# Shaping a minibinder for peptide deformylase

The starting design is a 66-residue minibinder with three helices and a short tail, modelled against peptide deformylase.

Target sequence: MIKMRDIIREGNHTLRAEAKQVKFPLSEADQKLANDMMEYLENSQDPELAKKYGLRAGVGLAAPQVDVSEQMAAVLVPSENEDDEPVFKDVIINPVIISHSVQPGALTEGEGCLSVDRDIAGYVIRHDRITLRYYNMAGEEKKIRLKNYPAIVCQHEIDHLHGILFYDHINGDNPFAADDDLVLIS

Starting binder sequence: QSPYEFYRERSEEVQEQLAEARKSADPDPNEIKFLERKLAKYQAYLEAMARGDEDLEDVLLLFRFI

Predicted starting complex, target first:
Amino acid sequence: MIKMRDIIREGNHTLRAEAKQVKFPLSEADQKLANDMMEYLENSQDPELAKKYGLRAGVGLAAPQVDVSEQMAAVLVPSENEDDEPVFKDVIINPVIISHSVQPGALTEGEGCLSVDRDIAGYVIRHDRITLRYYNMAGEEKKIRLKNYPAIVCQHEIDHLHGILFYDHINGDNPFAADDDLVLIS
Amino acid sequence: QSPYEFYRERSEEVQEQLAEARKSADPDPNEIKFLERKLAKYQAYLEAMARGDEDLEDVLLLFRFI
């Protein structure tokens, strides 16, 4: 079971490395890792289990964040209504953004990362819409269009696979600069 | 470090950032609004944690890591 102590923090070189592509069929270790990362997200979103294990609530977790330099990430974006199916739930393997909007997007409240213990203010400028190609745990190719919040989450996780942290996208001169075409997502 | 201590420390960081932003000779309204929203979410989360697990469900995903 993945816990907060298993999540590496800034300073660990694995967070800044280019992760390796995953080969199919998945090894037993890679299957366990994929399931454990999704389990973390599920447990972190359950009030009882999050308290019991001291977990911080998360909607994404990438393999580099647990010190495994592989192109794999778990994503779990819940619906506003807890009884509804998730907006997006999968383990994304060898993901590639094959197209994206010209229009940029950012979360109105910035981003946080399980691997960054500092509070870093500013708009994290990303693409508002993406077309994502990835493989699931069975090695099946998936192609999906995402916009707004789930698109931001997937871009954040994909960045981890390439050694990019969220604050790399913040305007260094004015962290709150917003061009007229920036979509501010709530 | 406990979850409560973590969020309390982050809340204190944001309070300091907000105080500095308000004292600026040329305050940026976008920065102030950003920090005010973040502080409000931290405070809601800390209050829910202090009241008990049932209230935590309502706020758990307000401040989530991606």

Helix 1 lies along the target's loops, with binder F6 against target R56 and D117. From helix 2, binder F34 rests among target T108–G110, A121–Y123 and F176. Helix 3 runs past target Q45, P47 and K51, while the tail, ending in F65 and I66, hydrogen-bonds to the backbone of target A57, V59 and G112.

Every structure and binding outcome described here is computed, not measured. Each design applies substitutions to the incumbent, the best binder so far, and is compared with it.

## Design 1

F6S and D28K together are predicted to destabilize the complex severely. Binder F6 had packed against target R56 and D117, whereas binder D28, in a loop, only grazed target N174 and F176. No reliable pose emerges. Losing the ring is a plausible cause, but the two substitutions cannot be separated, and neither is kept.

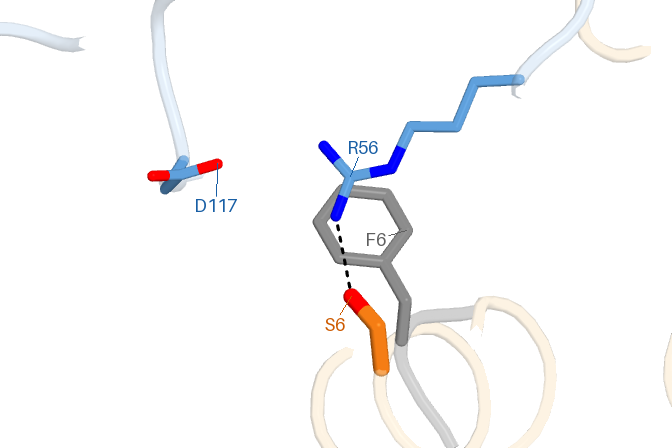
F6S beside target R56 and D117, with the old side chain gray, the new one orange and target residues blue. Here and below, any dashes link polar atoms that lie close in one sampled model; some don't hold up in repeat predictions, and the text doesn't count them.

## Design 2

With P3Y and L60R, computed binding is essentially unchanged. In helix 1, tyrosine keeps proline's contact with target G54 and adds packing and a backbone hydrogen bond at target L55. In helix 3, arginine retains leucine's contact with target Q45 but leaves P47 and A57. These changes may offset each other, and the incumbent stays.

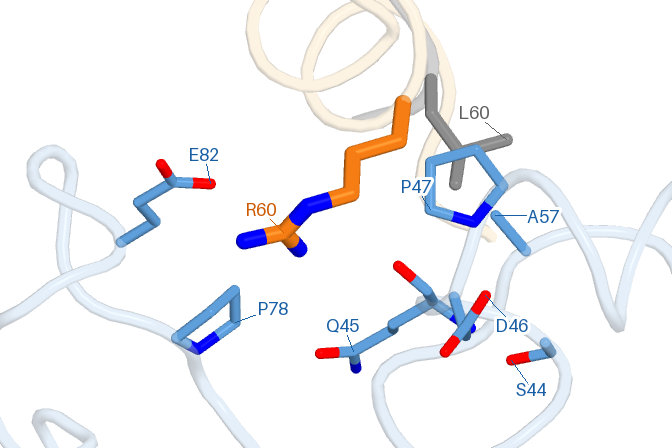
L60R near target Q45, P47 and A57.

## Design 3

F6T is expected to reduce affinity. Threonine hardly reaches target R56 and no longer packs on D117, while binder R10 now lies near the like charge of target R56. A small polar side chain apparently cannot replace an aromatic face against arginine. F6 is retained.

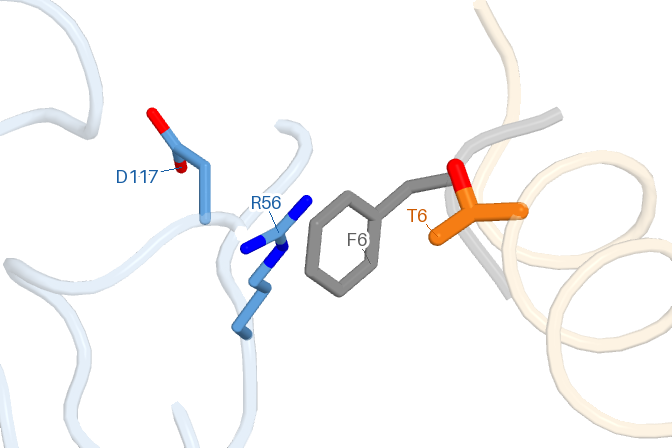
F6T beside target R56 and D117.

## Design 4

F34T brings a predicted loss. Of the broad target patch beneath the phenylalanine, threonine holds only E109 and F176, giving up T108, G110 and A121–Y123. The smaller side chain probably leaves this surface poorly covered, so F34 stays.

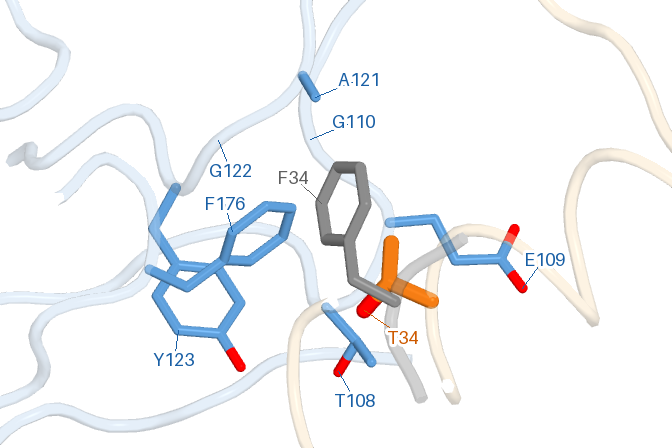
F34T among target T108–G110, A121–Y123 and F176.

## Design 5

For D28A, the predicted effect is neutral. Alanine gives up the binder loop's faint contact with target N174 and F176, suggesting that the aspartate contributes little. The substitution is not adopted.

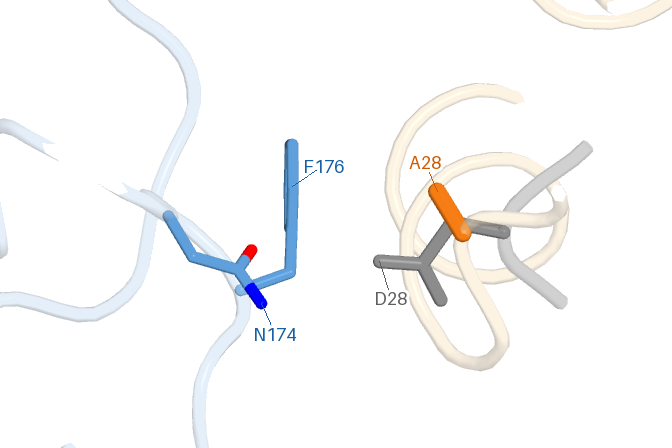
D28A near target N174 and F176.

## Design 6

Computed binding goes down with R10E and D28E. Binder R10, in helix 1, had hydrogen-bonded to the backbone of target D117. Glutamate loses that bond and places negative charge near target D119, which also loses its hydrogen bond to binder Y42. Binder position 28 remains marginal, so repulsion at position 10 is the likelier explanation. Both substitutions are dropped.

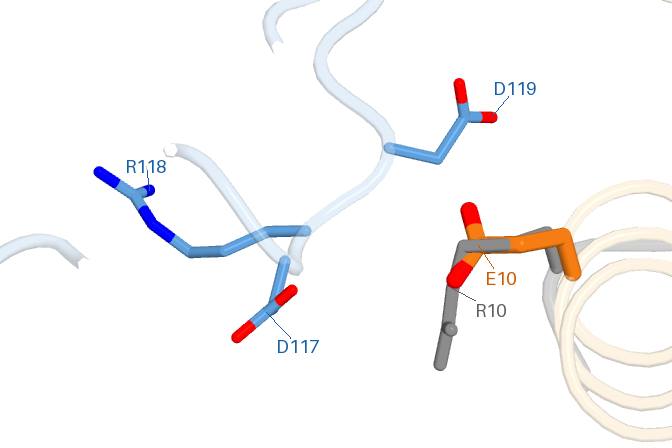
R10E beside target D117, R118 and D119.

## Design 7

R37W produces a large predicted loss. Binder R37, in helix 2, only brushes target T108 and E109, yet the tryptophan variant has no dependable pose. Those slight contacts do not explain the result, although a bulky ring might crowd the interface. R37 remains.

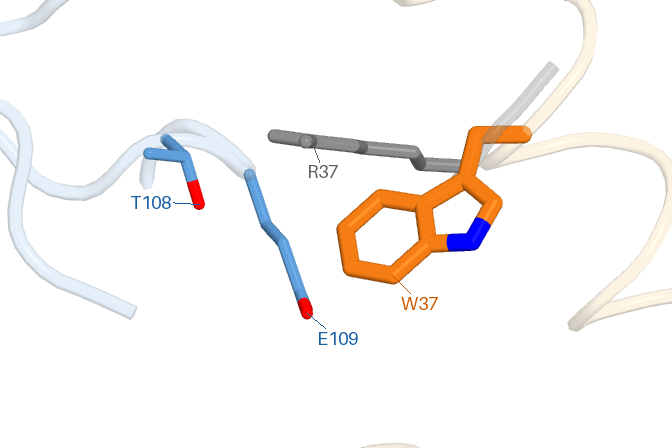
R37W near target T108 and E109.

## Design 8

F6Y with F65V is expected to leave affinity about the same. Tyrosine preserves the ring's packing and adds hydrogen bonds to target R56 and the backbone of target V116. In the tail, valine loses target R56 but keeps the backbone bonds and the packing on target G112–L114. One substitution may compensate for the other, and the incumbent stands.

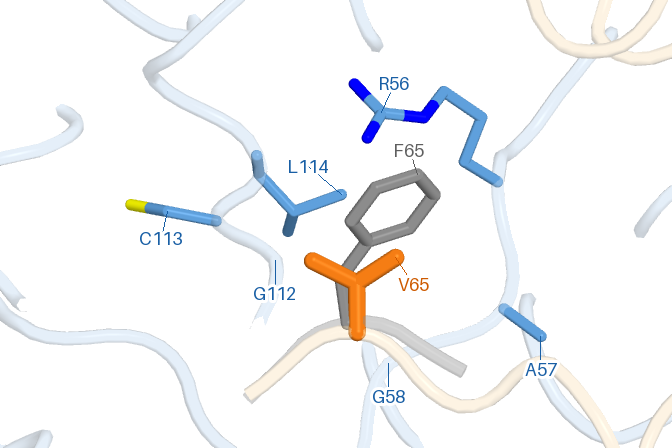
F65V among target R56–G58 and G112–L114.

## Design 9

N30L and L60M yield no appreciable predicted change. In helix 2, leucine skims target Y123 and F176, as asparagine did. Methionine stays on target P47 but trades Q45 and A57 for A50, apparently shifting the packing without improving it. Neither is kept.

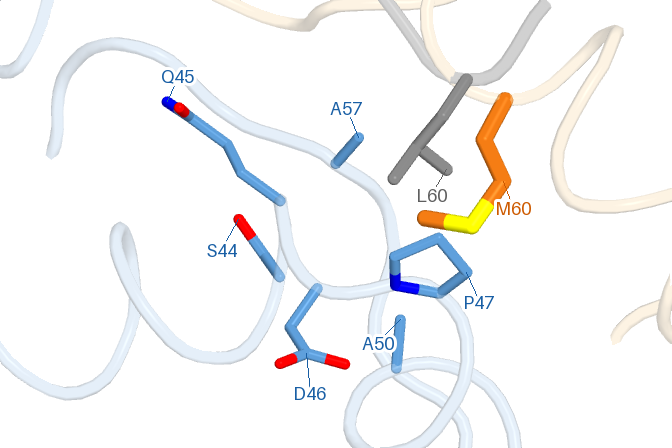
L60M near target Q45, P47, A50 and A57.

## Design 10

F65W is predicted to stabilize the complex. Tryptophan preserves the backbone bonds to target A57 and V59 and the packing on target R56 and G112–L114, then adds packing on A57. The larger ring probably fills the space between these loops more completely. This design becomes the incumbent.

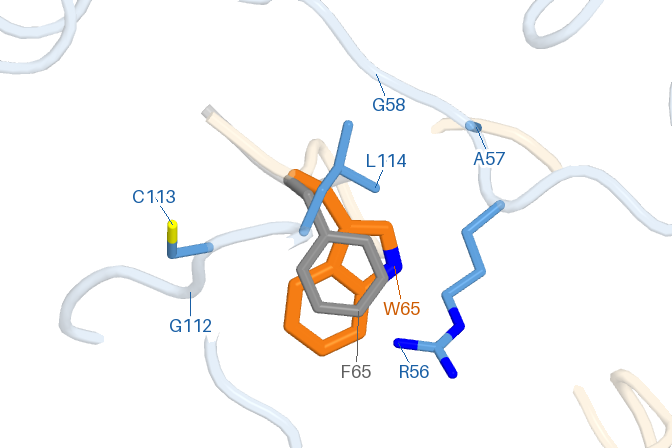
F65W among target R56–G58 and G112–L114.

## Design 11

Computed binding holds roughly level with D53S and W65Y. Serine removes helix 3's salt bridge to target K51, and tyrosine gives up the packing on target A57 while preserving the position's other contacts. The bridge thus seems dispensable in this combination. The incumbent keeps D53 and W65.

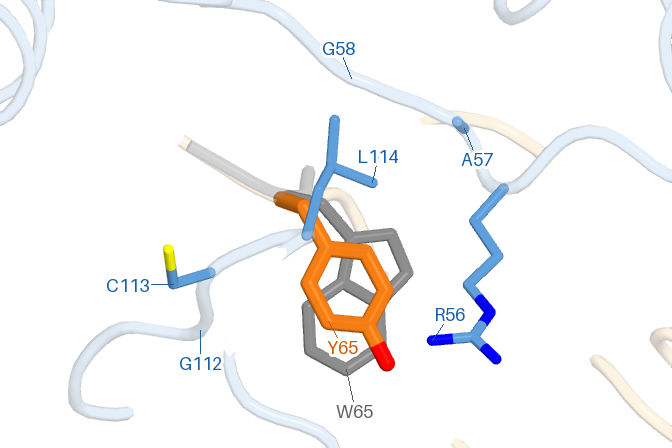
W65Y among target R56–G58 and G112–L114.

## Design 12

E31A and L60M give a predicted gain. In helix 2, alanine touches target F176 just as glutamate did, without placing a charge beside the ring. Methionine keeps target Q45 and P47 but leaves D46 and A57. Elsewhere, binder R10 now packs on target R118. The contacts offer no clear explanation, and L60M was also part of a neutral pair in design 9, so neither substitution can take the credit. Both are carried forward.

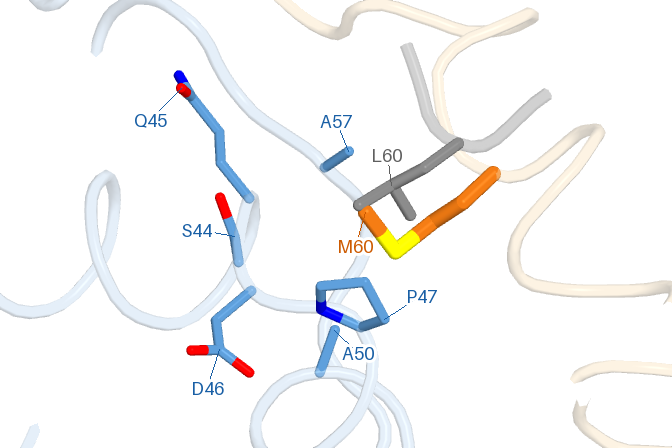
L60M near target Q45, D46, P47 and A57.

## Design 13

The predicted effect of F34W with A50D is negative. Tryptophan hydrogen-bonds to the backbone of target E109 but shifts its packing from target T108–G110, G122 and Y123 toward D119 and I120. Binder E13 and Q17 lose their bonds to the backbone of target D119, perhaps displaced by the larger ring. Binder position 50, in helix 2, makes no steady contact either way, although an indirect effect is possible. The incumbent stays.

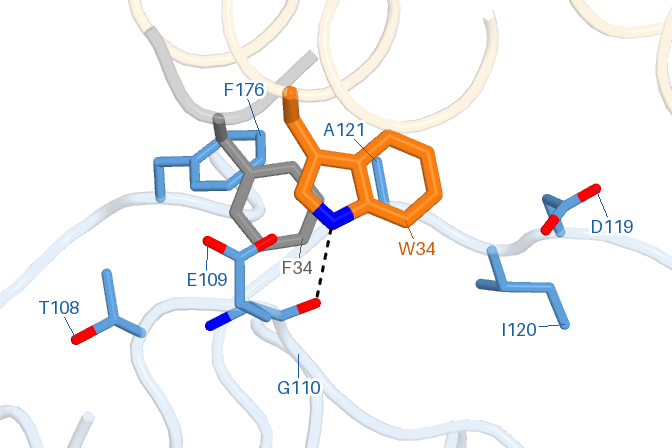
F34W among target T108–G110, D119–A121 and F176.

## Design 14

P3L and N30V are expected to enhance affinity. Binder P3 has no steady contact in the incumbent, whereas leucine lies against target G54, L55 and R56. Valine packs on target F176, which asparagine only grazed. Added nonpolar contact at both edges plausibly outweighs binder F34 losing target G122 and Y123, though the individual contributions are unknown. The pair enters the new incumbent.

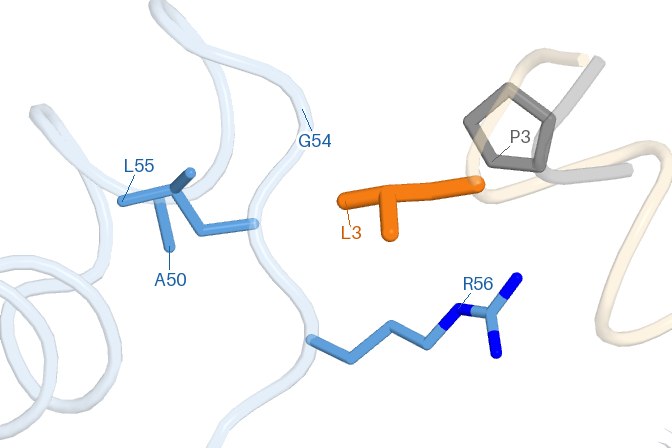
P3L beside target G54, L55 and R56.

## Design 15

A31E and W65Y leave computed binding much as it was. The restored glutamate still packs on target F176, and tyrosine again loses target A57. This result cautions against treating either alanine or tryptophan as essential, but the incumbent retains both.

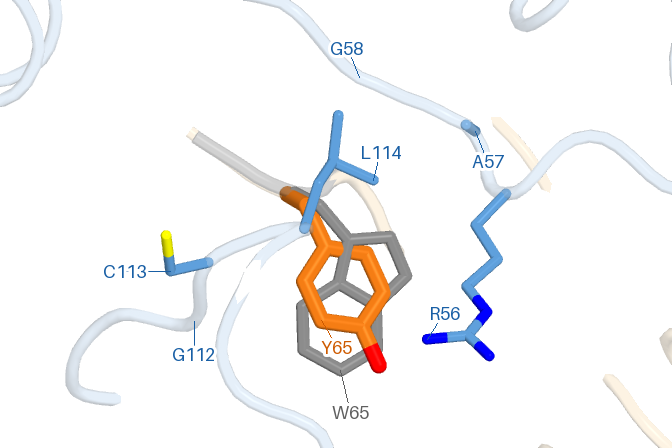
W65Y among target R56–G58 and G112–L114.

## Design 16

With F34H and W65A, computed binding goes down sharply. The smaller, more polar histidine keeps only target F176. Alanine preserves the tail's backbone bonds and touches target C113 and L114, but loses packing on R56, A57 and G112. Thinning both patches at once probably explains the loss, and both substitutions are discarded.

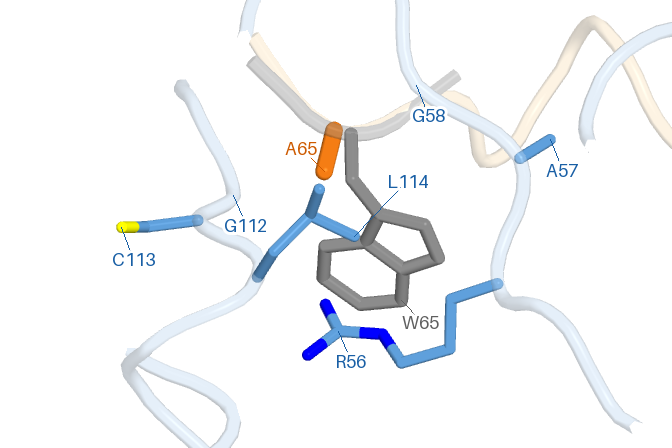
W65A among target R56–G58 and G112–L114.

## Design 17

M49Y is predicted to make little difference. Neither side chain at this helix 2 position steadily touches the target. Binder M60 moves from target Q45–P47 to A50 and K51 with no evident benefit, and the incumbent stands.

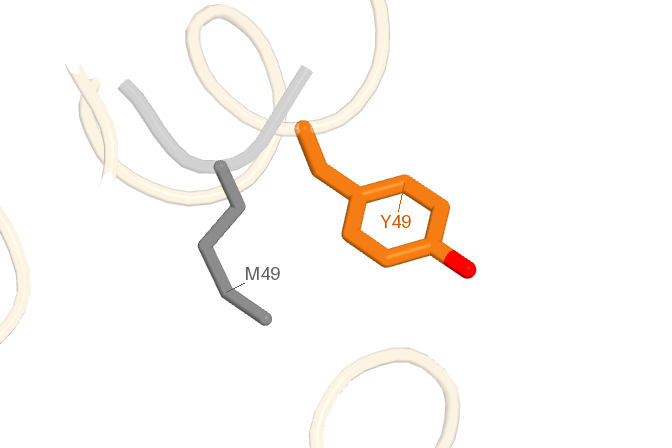
M49Y, with no target residue close enough to be drawn.

## What the predictions favor

Design 14 is the best overall. It carries P3L, N30V, E31A, L60M and F65W, has a confidently modelled interface, and is predicted to bind far better than the starting design.

Final binder sequence: QSLYEFYRERSEEVQEQLAEARKSADPDPVAIKFLERKLAKYQAYLEAMARGDEDLEDVMLLFRWI

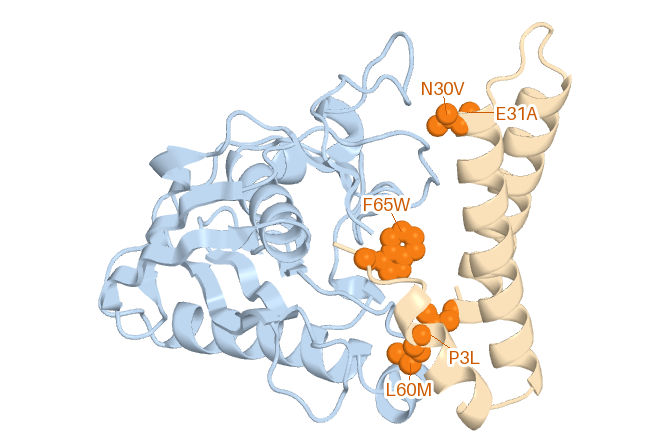
The final complex, with the target pale blue, the binder pale orange and side chains that differ from the start as orange spheres.

The predictions favor aromatic side chains at three binder positions. Position 6 suits phenylalanine, or possibly tyrosine, against target R56. Position 34 suits phenylalanine, spanning target T108–G110, A121 and F176. Position 65 gains from tryptophan between target R56 and L114, although tyrosine is tolerated in the combinations tried. Binder I66, never varied, extends the tail's packing to target V153 and H156.

Around target D117–D119, the models favor positive charge and hydrogen-bond donors. Binder R10, Q17, K38 and Y42 supply these, though only R10 was varied. At the edges, the nonpolar pair L3 and V30 appears helpful, while binder positions 28, 49, 53 and 60 seem more permissive.

The changes to avoid, judging by these predictions, are small polar residues at binder positions 6 and 34 and tryptophan at 37. Glutamate at 10, histidine or tryptophan at 34 and alanine at 65 are also suspect, although each was tried only alongside another substitution.